An isoleucine on one strand of the target, a CheW-like domain-containing protein from Deferribacter, pairs backbone to backbone with CDR1 of the starting nanobody. Every structure here, and every gain, loss or tie in binding, is estimated by computation rather than measured.

Target sequence: MFLLFDYNQKTLAVNLYDVKNIVLTEDIYPLPFIGNILLGLVNIKGELLPVFNLNTIFKDNFISASKKLISFQNGYNFLIPSDGKIFIENEPGEKIETNLENEFIKANYKCNRKIINLLNLNKIKDQINNTLLKEAK

Starting nanobody: QVQLVESGGGLVQAGGSLRLSCAASGIDFNRFFMAWYRQDPGKQRALVARIIGPGVTHYDDSVKGRFTISRDNAKNTVHLQMNSLKPEDTAVYYCNAYDLQTSEQYWGQGTQVTVSS

Here is the predicted structure of the unmutated complex.
Amino acid sequence: MFLLFDYNQKTLAVNLYDVKNIVLTEDIYPLPFIGNILLGLVNIKGELLPVFNLNTIFKDNFISASKKLISFQNGYNFLIPSDGKIFIENEPGEKIETNLENEFIKANYKCNRKIINLLNLNKIKDQINNTLLKEAK
Amino acid sequence: QVQLVESGGGLVQAGGSLRLSCAASGIDFNRFFMAWYRQDPGKQRALVARIIGPGVTHYDDSVKGRFTISRDNAKNTVHLQMNSLKPEDTAVYYCNAYDLQTSEQYWGQGTQVTVSS
Repeated sequence: MFLLFDYNQKTLAVNLYDVKNIVLTEDIYPLPFIGNILLGLVNIKGELLPVFNLNTIFKDNFISASKKLISFQNGYNFLIPSDGKIFIENEPGEKIETNLENEFIKANYKCNRKIINLLNLNKIKDQINNTLLKEAK
Repeated sequence: QVQLVESGGGLVQAGGSLRLSCAASGIDFNRFFMAWYRQDPGKQRALVARIIGPGVTHYDDSVKGRFTISRDNAKNTVHLQMNSLKPEDTAVYYCNAYDLQTSEQYWGQGTQVTVSS
């Protein structure tokens, strides 16, 4: 089962078992020196969590008008922005061979005549942690 | 037309159990997150439990291990099984639906749960 969401005319996916909530916010606190990797921090019930910049994965300059952030459980202490439709897919299509060297894409699926990019949350977590460790020194 | 109707509240002694039910209409579970909230007198509503998919749930720490949220897609209902009830669980409980597309929330009328010592 996947949570599917739009970003910059792409359909992205995460494993539904990792999803916690959809957060609606306007209060992202930008961080200097890391805007390519993180959009900033957001306060969720007194905890500051990083918001990953998906432009890192796709190397574009897209800015979403949507205020929807996907939050996670299972040790993924960050949020991912979305850009439009969000829905649950119980029956993802066939997994297709991934021949791209994009470490942030775990797999591709063909679902309803669309290509779905399943995000690699572990690689995203590693990138965020490496970025925050450099800032903390 | 989203409509949510709660039932199953009432008075129960501490240590007892209740099962809350929420009849949902106009809901596509692939488009909505479902939850139970509580409201204490003079406070804002607080999340108790959320269900976003089969076996995909989240609980407030105060109810973990005692409460279970579930859904029945065939009957279009959401349930909160409340076990080992404490007087601190006394509140009005609300069924909530969150529309993933519009970000709008829908609420039921609420059902009173009263736990006596």

Numbering runs sequentially along each chain, without an antibody scheme. All swaps are in the binder, and each design builds on the running best, initially the starting nanobody.

Do proline in place of Phe29 and leucine in place of Tyr98 improve predicted binding, or are they a liability? Phe29, in CDR1, grazes target Ile88, while Tyr98, in CDR3, rests against target Ile22.

Result: They greatly improve predicted binding, and both are kept. Pro29 still grazes Ile88, Leu98 only brushes target Asn21 and Ile22, and binder Ile52 gains contact with target Lys20. Proline may stiffen CDR1, or the smaller leucine may ease seating, but neither can be credited alone.

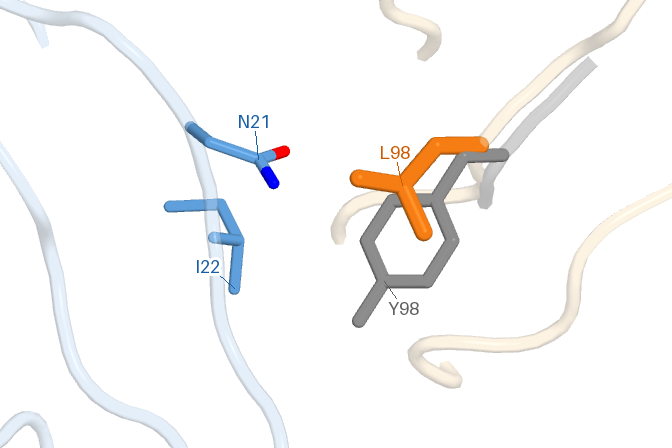
Leucine in place of Tyr98 beside target Asn21 and Ile22, with the old side chain gray, the new one orange and target residues blue. Only one of the repeated predictions is pictured each time, with dashes for its possible hydrogen bonds; a bond that most other predictions lack is treated as absent in the text.

What is the predicted outcome of leucine in place of His58 and aspartate in place of Gln101? His58, in CDR2, lies against target Lys20. Gln101, in CDR3, touches target Lys85 and makes backbone hydrogen bonds with target Lys68 and Ile86.

Result: Improved predicted binding, so both carry forward. Leu58 contacts Lys20 and target Gln73, while Asp101 retains only the Lys68 bond. Binder Arg50 gains a bond to the Lys20 backbone, though binder Leu100 loses its bond to Lys68. Leucine may suit lysine's hydrocarbon stem, and aspartate the nearby positive charges.

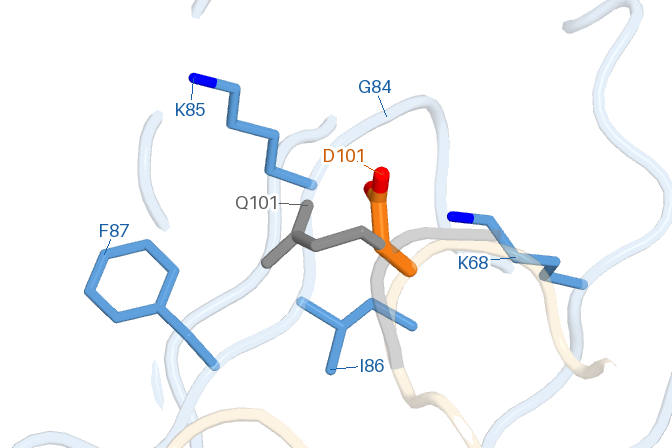
Aspartate in place of Gln101, with target Lys68, Lys85 and Ile86.

With tyrosine in place of Phe33 and glutamate in place of Leu58, how does the binder compare with the running best? Phe33, in CDR1, nestles among target Leu3, Val19, Asn21 and Ile88. Leu58 contacts target Lys20 and Gln73.

Result: It is predicted to bind far worse, with no reliable pose to inspect. Burying a hydroxyl in a mostly nonpolar patch could be costly, as could losing leucine's packing.

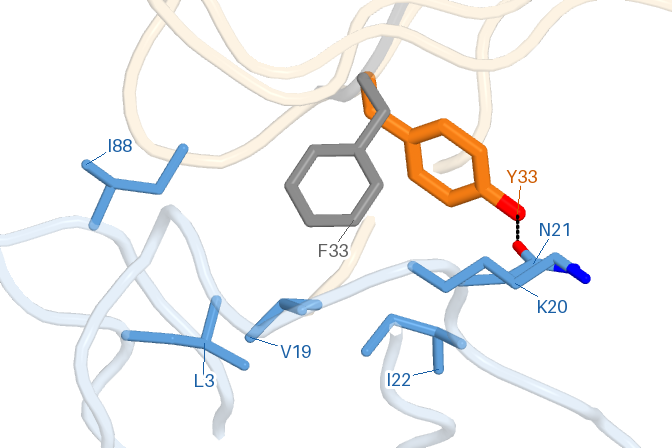
Tyrosine in place of Phe33, with target Leu3, Val19, Asn21 and Ile88.

Do tyrosine in place of Phe33 and threonine in place of Arg50 compromise predicted binding? Phe33 occupies that same patch, and Arg50, in CDR2, hydrogen-bonds to the backbone of target Lys20.

Result: Yes, predicted binding suffers severely, and the pose is again uncertain. Tyr33 is the common suspect, although threonine is also probably too short to replace arginine's bond.

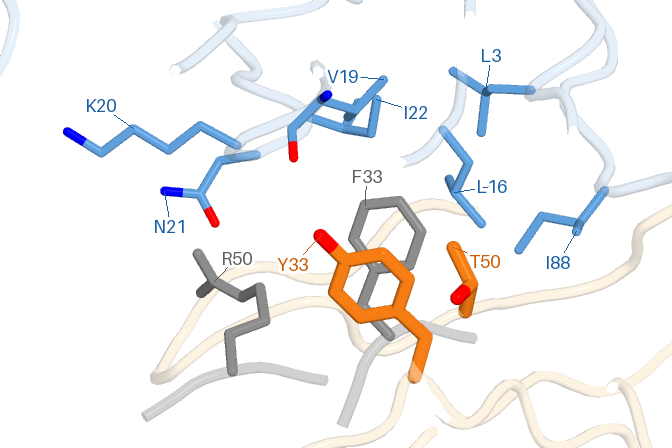
Tyrosine in place of Phe33 and threonine in place of Arg50, with target Val19, Lys20 and Ile88.

Is the design with aspartate in place of Ile52 and arginine in place of Val56 a stronger predicted binder? In CDR2, Ile52 meets target Leu16, Val19 and Lys20, and Val56 meets target Leu16 and Tyr17.

Result: No, it is predicted to be much weaker, and no dependable pose emerges. Charged groups probably give up water here without finding adequate partners on this hydrophobic surface.

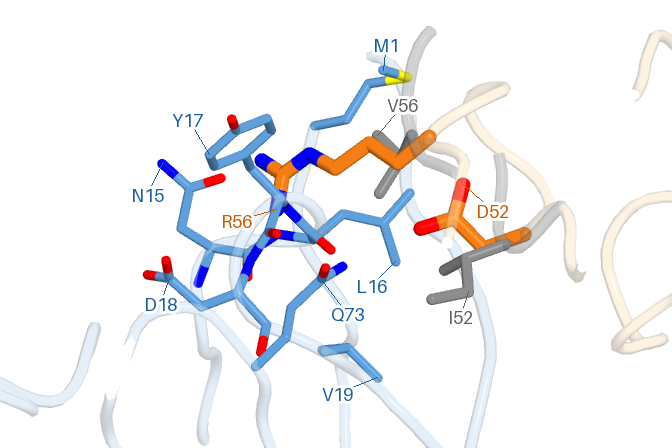
Aspartate in place of Ile52 and arginine in place of Val56, laid onto the earlier design's pose near target Leu16, Tyr17 and Val19.

Do glutamate in place of Arg50 and asparagine in place of Asp101 hurt predicted binding? Arg50 bonds to the backbone of target Lys20, and Asp101 has a backbone bond with target Lys68.

Result: Yes, they hurt predicted binding badly, leaving the pose unresolved. Glutamate cannot donate arginine's hydrogen bond, a plausible cause. Asparagine also removes a charge, but neutral glutamine was tolerated there earlier.

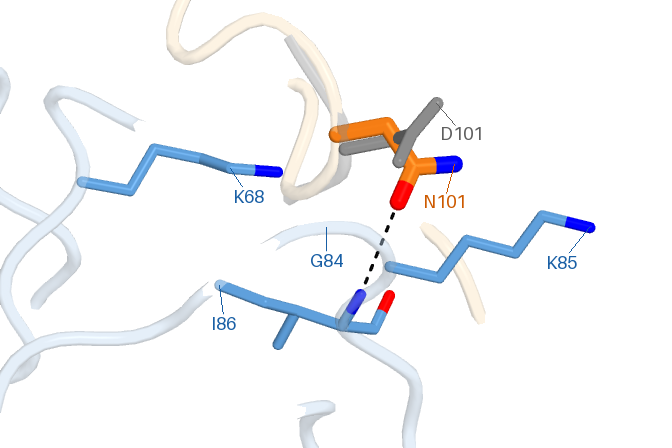
Asparagine in place of Asp101, with target Lys68 and Lys85.

Are leucine in place of Val56 and alanine in place of Ser103 an improvement or a liability? Val56 touches target Leu16 and Tyr17, while Ser103, in CDR3, touches target Leu24.

Result: They are a predicted liability. Both positions keep their partners and Leu56 adds target Met1, but binder Phe33 trades target Leu3 for Leu16, and binder Ile52 loses target Val19. The longer leucine may displace its neighbours.

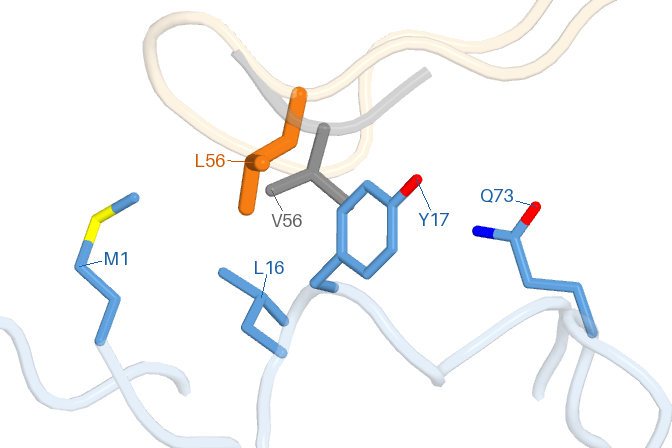
Leucine in place of Val56, with target Met1, Leu16 and Tyr17.

What binding outcome is expected from serine in place of Asn30 and phenylalanine in place of Asp101? Asn30, in CDR1, packs and pairs backbones with target Ile88 and hydrogen-bonds to target Asn90. Asp101 bonds with target Lys68.

Result: Greatly impaired predicted binding, without a trustworthy pose. Serine may fall short of Asn90, and an aromatic ring may fit poorly among the target's lysines.

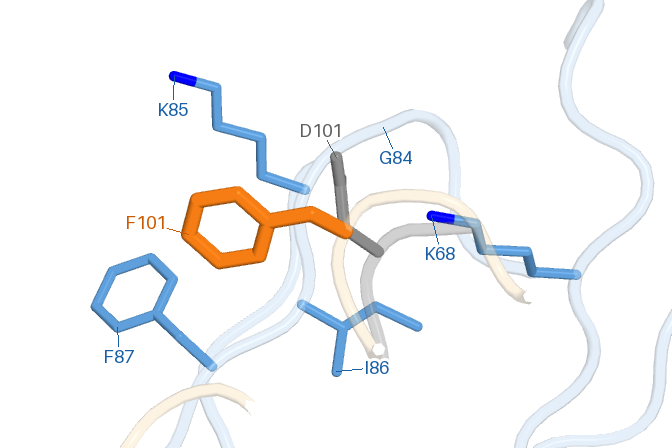
Phenylalanine in place of Asp101, with target Lys68, Lys85 and Ile86.

Following alanine in place of Ser103 and arginine in place of Glu104, how does binding compare with the running best? Ser103 lies against target Leu24, and its CDR3 neighbour Glu104 has no lasting target contact.

Result: This design is predicted to bind better and becomes the running best. Ala103 still touches Leu24, a reasonable partner for a methyl group, and Arg104 finds no stable partner, so contacts do not explain the gain. Alanine's presence here suggests that Leu56 caused the earlier setback, unless Arg104 is compensating.

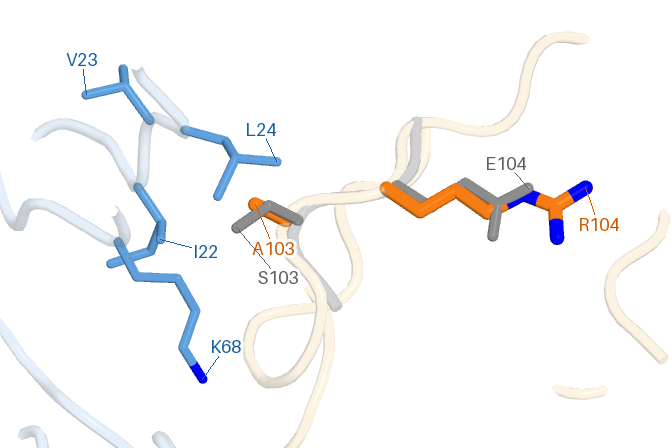
Alanine in place of Ser103 and arginine in place of Glu104, with target Leu24 and Lys68.

Do methionine in place of Phe33 and methionine in place of Ala103 compromise predicted binding? Phe33 now sits against target Val19 and Ile88, and Ala103 against target Leu24.

Result: Yes, predicted binding falls. Met33 contacts only target Asn21, while Met103 spreads across target Ile22, Val23, Leu24 and Lys68. Binder Asn30 loses its bond to target Asn90. The added CDR3 packing apparently cannot offset the weakened CDR1 contacts.

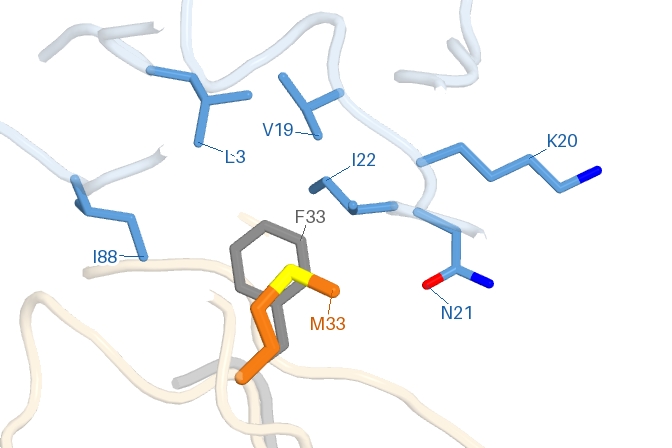
Methionine in place of Phe33, with target Val19, Asn21 and Ile88.

Do lysine in place of Thr57 and glutamine in place of Leu98 make a stronger predicted binder? Thr57, in CDR2, skims target Gln73, and Leu98 now leans on target Ile22.

Result: No, a weaker one is predicted. Lys57 still only skims Gln73, and Gln98 hydrogen-bonds to the Ile22 backbone. That bond may not repay the cost of burying an amide, though lysine could also be responsible.

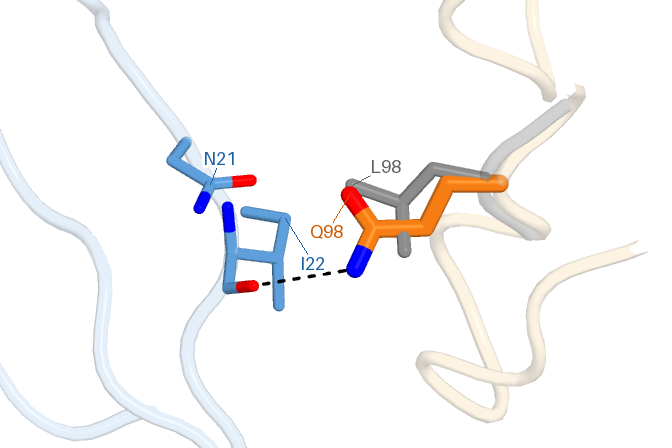
Glutamine in place of Leu98, with target Asn21 and Ile22.

Do valine in place of Pro54 and arginine in place of Thr57 hurt predicted binding? Pro54, in CDR2, contacts target Met1, and Thr57 skims target Gln73.

Result: Yes, they hurt it in the prediction. Val54 keeps Met1, Arg57 has no persistent contact, and binder Ile52 loses target Lys20. Proline may help shape CDR2, or position 57 may disfavour long, positive side chains.

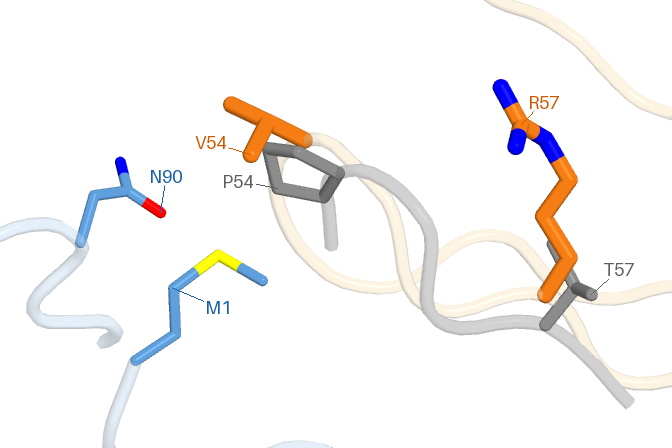
Valine in place of Pro54 and arginine in place of Thr57, with target Met1 and Asn90.

Do tyrosine in place of Asp101 and phenylalanine in place of Ala103 improve predicted binding, or are they a liability? Asp101 bonds with target Lys68 and now touches target Lys85, while Ala103 touches target Leu24.

Result: They are a large predicted liability. Tyr101 loses the bond and merely brushes target Lys68, Ile86 and Phe87. Phe103 covers the same stretch as methionine did, and binder Asn30 stops packing against target Ile88. Bulk at these positions may unseat the binder.

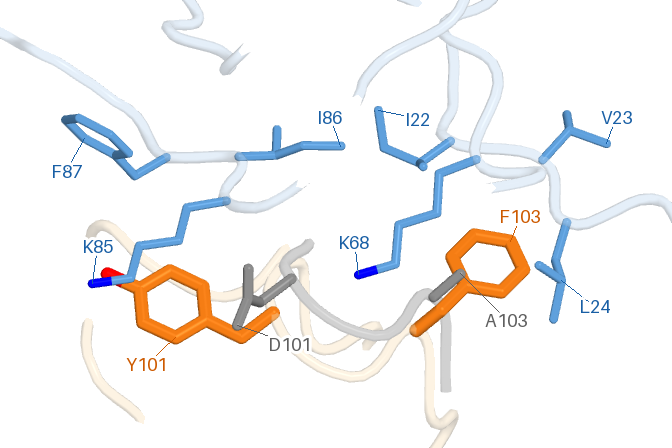
Tyrosine in place of Asp101 and phenylalanine in place of Ala103, with target Leu24, Lys68 and Lys85.

What outcome is predicted for tyrosine in place of Ile52 and tyrosine in place of Leu100? Ile52 contacts target Leu16, Val19 and Lys20, and Leu100, in CDR3, contacts target Ile86 and Ile88.

Result: Severely impaired predicted binding. Tyr52 adds bonds to the Val19 and Lys20 backbones, and Tyr100 adds target Phe87. However, binder Asn30 loses its hold on target Ile88 and Asn90, which probably outweighs those gains.

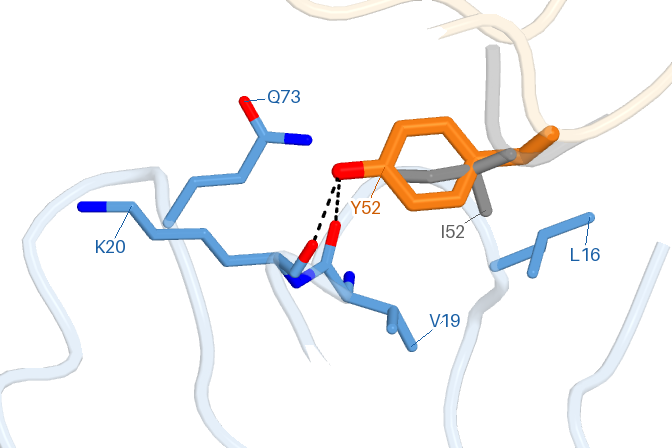
Tyrosine in place of Ile52, with target Leu16, Val19 and Lys20.

With leucine in place of Val56 and tyrosine in place of Leu100, how does the binder compare with the running best? Val56 touches target Leu16 and Tyr17, and Leu100 touches target Ile86 and Ile88.

Result: It is predicted to bind far worse. Leu56 keeps its partners, Tyr100 again reaches target Phe87, and binder Asn30 again loses target Ile88 and Asn90. That loss in both Tyr100 designs suggests the ring pushes CDR1 off the target strand.

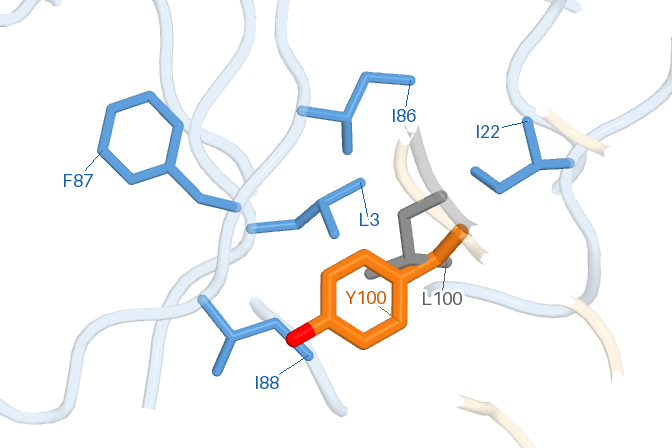
Tyrosine in place of Leu100, with target Ile86, Phe87 and Ile88.

The overall best carries Pro29, Leu58, Leu98, Asp101, Ala103 and Arg104. It has a confidently modelled interface and is predicted to bind far better than the starting nanobody.

Final sequence: QVQLVESGGGLVQAGGSLRLSCAASGIDPNRFFMAWYRQDPGKQRALVARIIGPGVTLYDDSVKGRFTISRDNAKNTVHLQMNSLKPEDTAVYYCNALDLDTARQYWGQGTQVTVSS

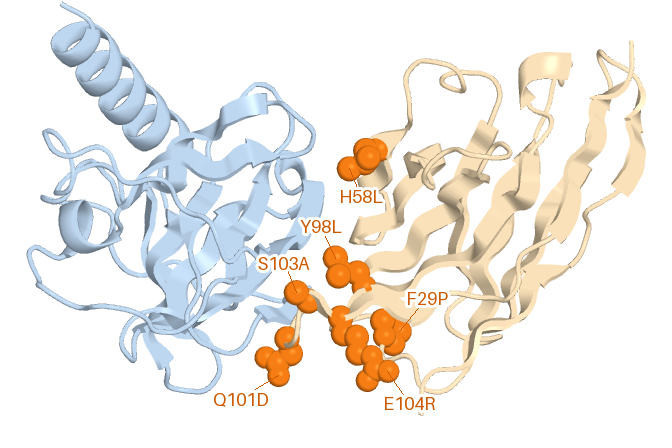
The final complex, with the target pale blue, the binder pale orange and side chains that differ from the start as orange spheres.

The predictions favor a binder that keeps Asn30 paired with target Ile88 and bonded to target Asn90, with phenylalanine at 33 and leucine at 100 packing beside it. In CDR2, they favor compact nonpolar Ile52, Pro54 and Val56 over the target's Met1, Leu16, Tyr17 and Val19, with Arg50 and Leu58 engaging target Lys20. In CDR3, they favor leucine at 98 against target Ile22, aspartate at 101 near target Lys68 and Lys85, and a small residue at 103 against target Leu24.

Because the swaps came in pairs, individual preferences remain inferences. Still, the predictions argue against charges at 52 and 56, leucine at 56, long basic residues at 57, tyrosine at 33 or 100, and bulk at 101 or 103, especially when extra contacts come at the expense of Asn30's grip.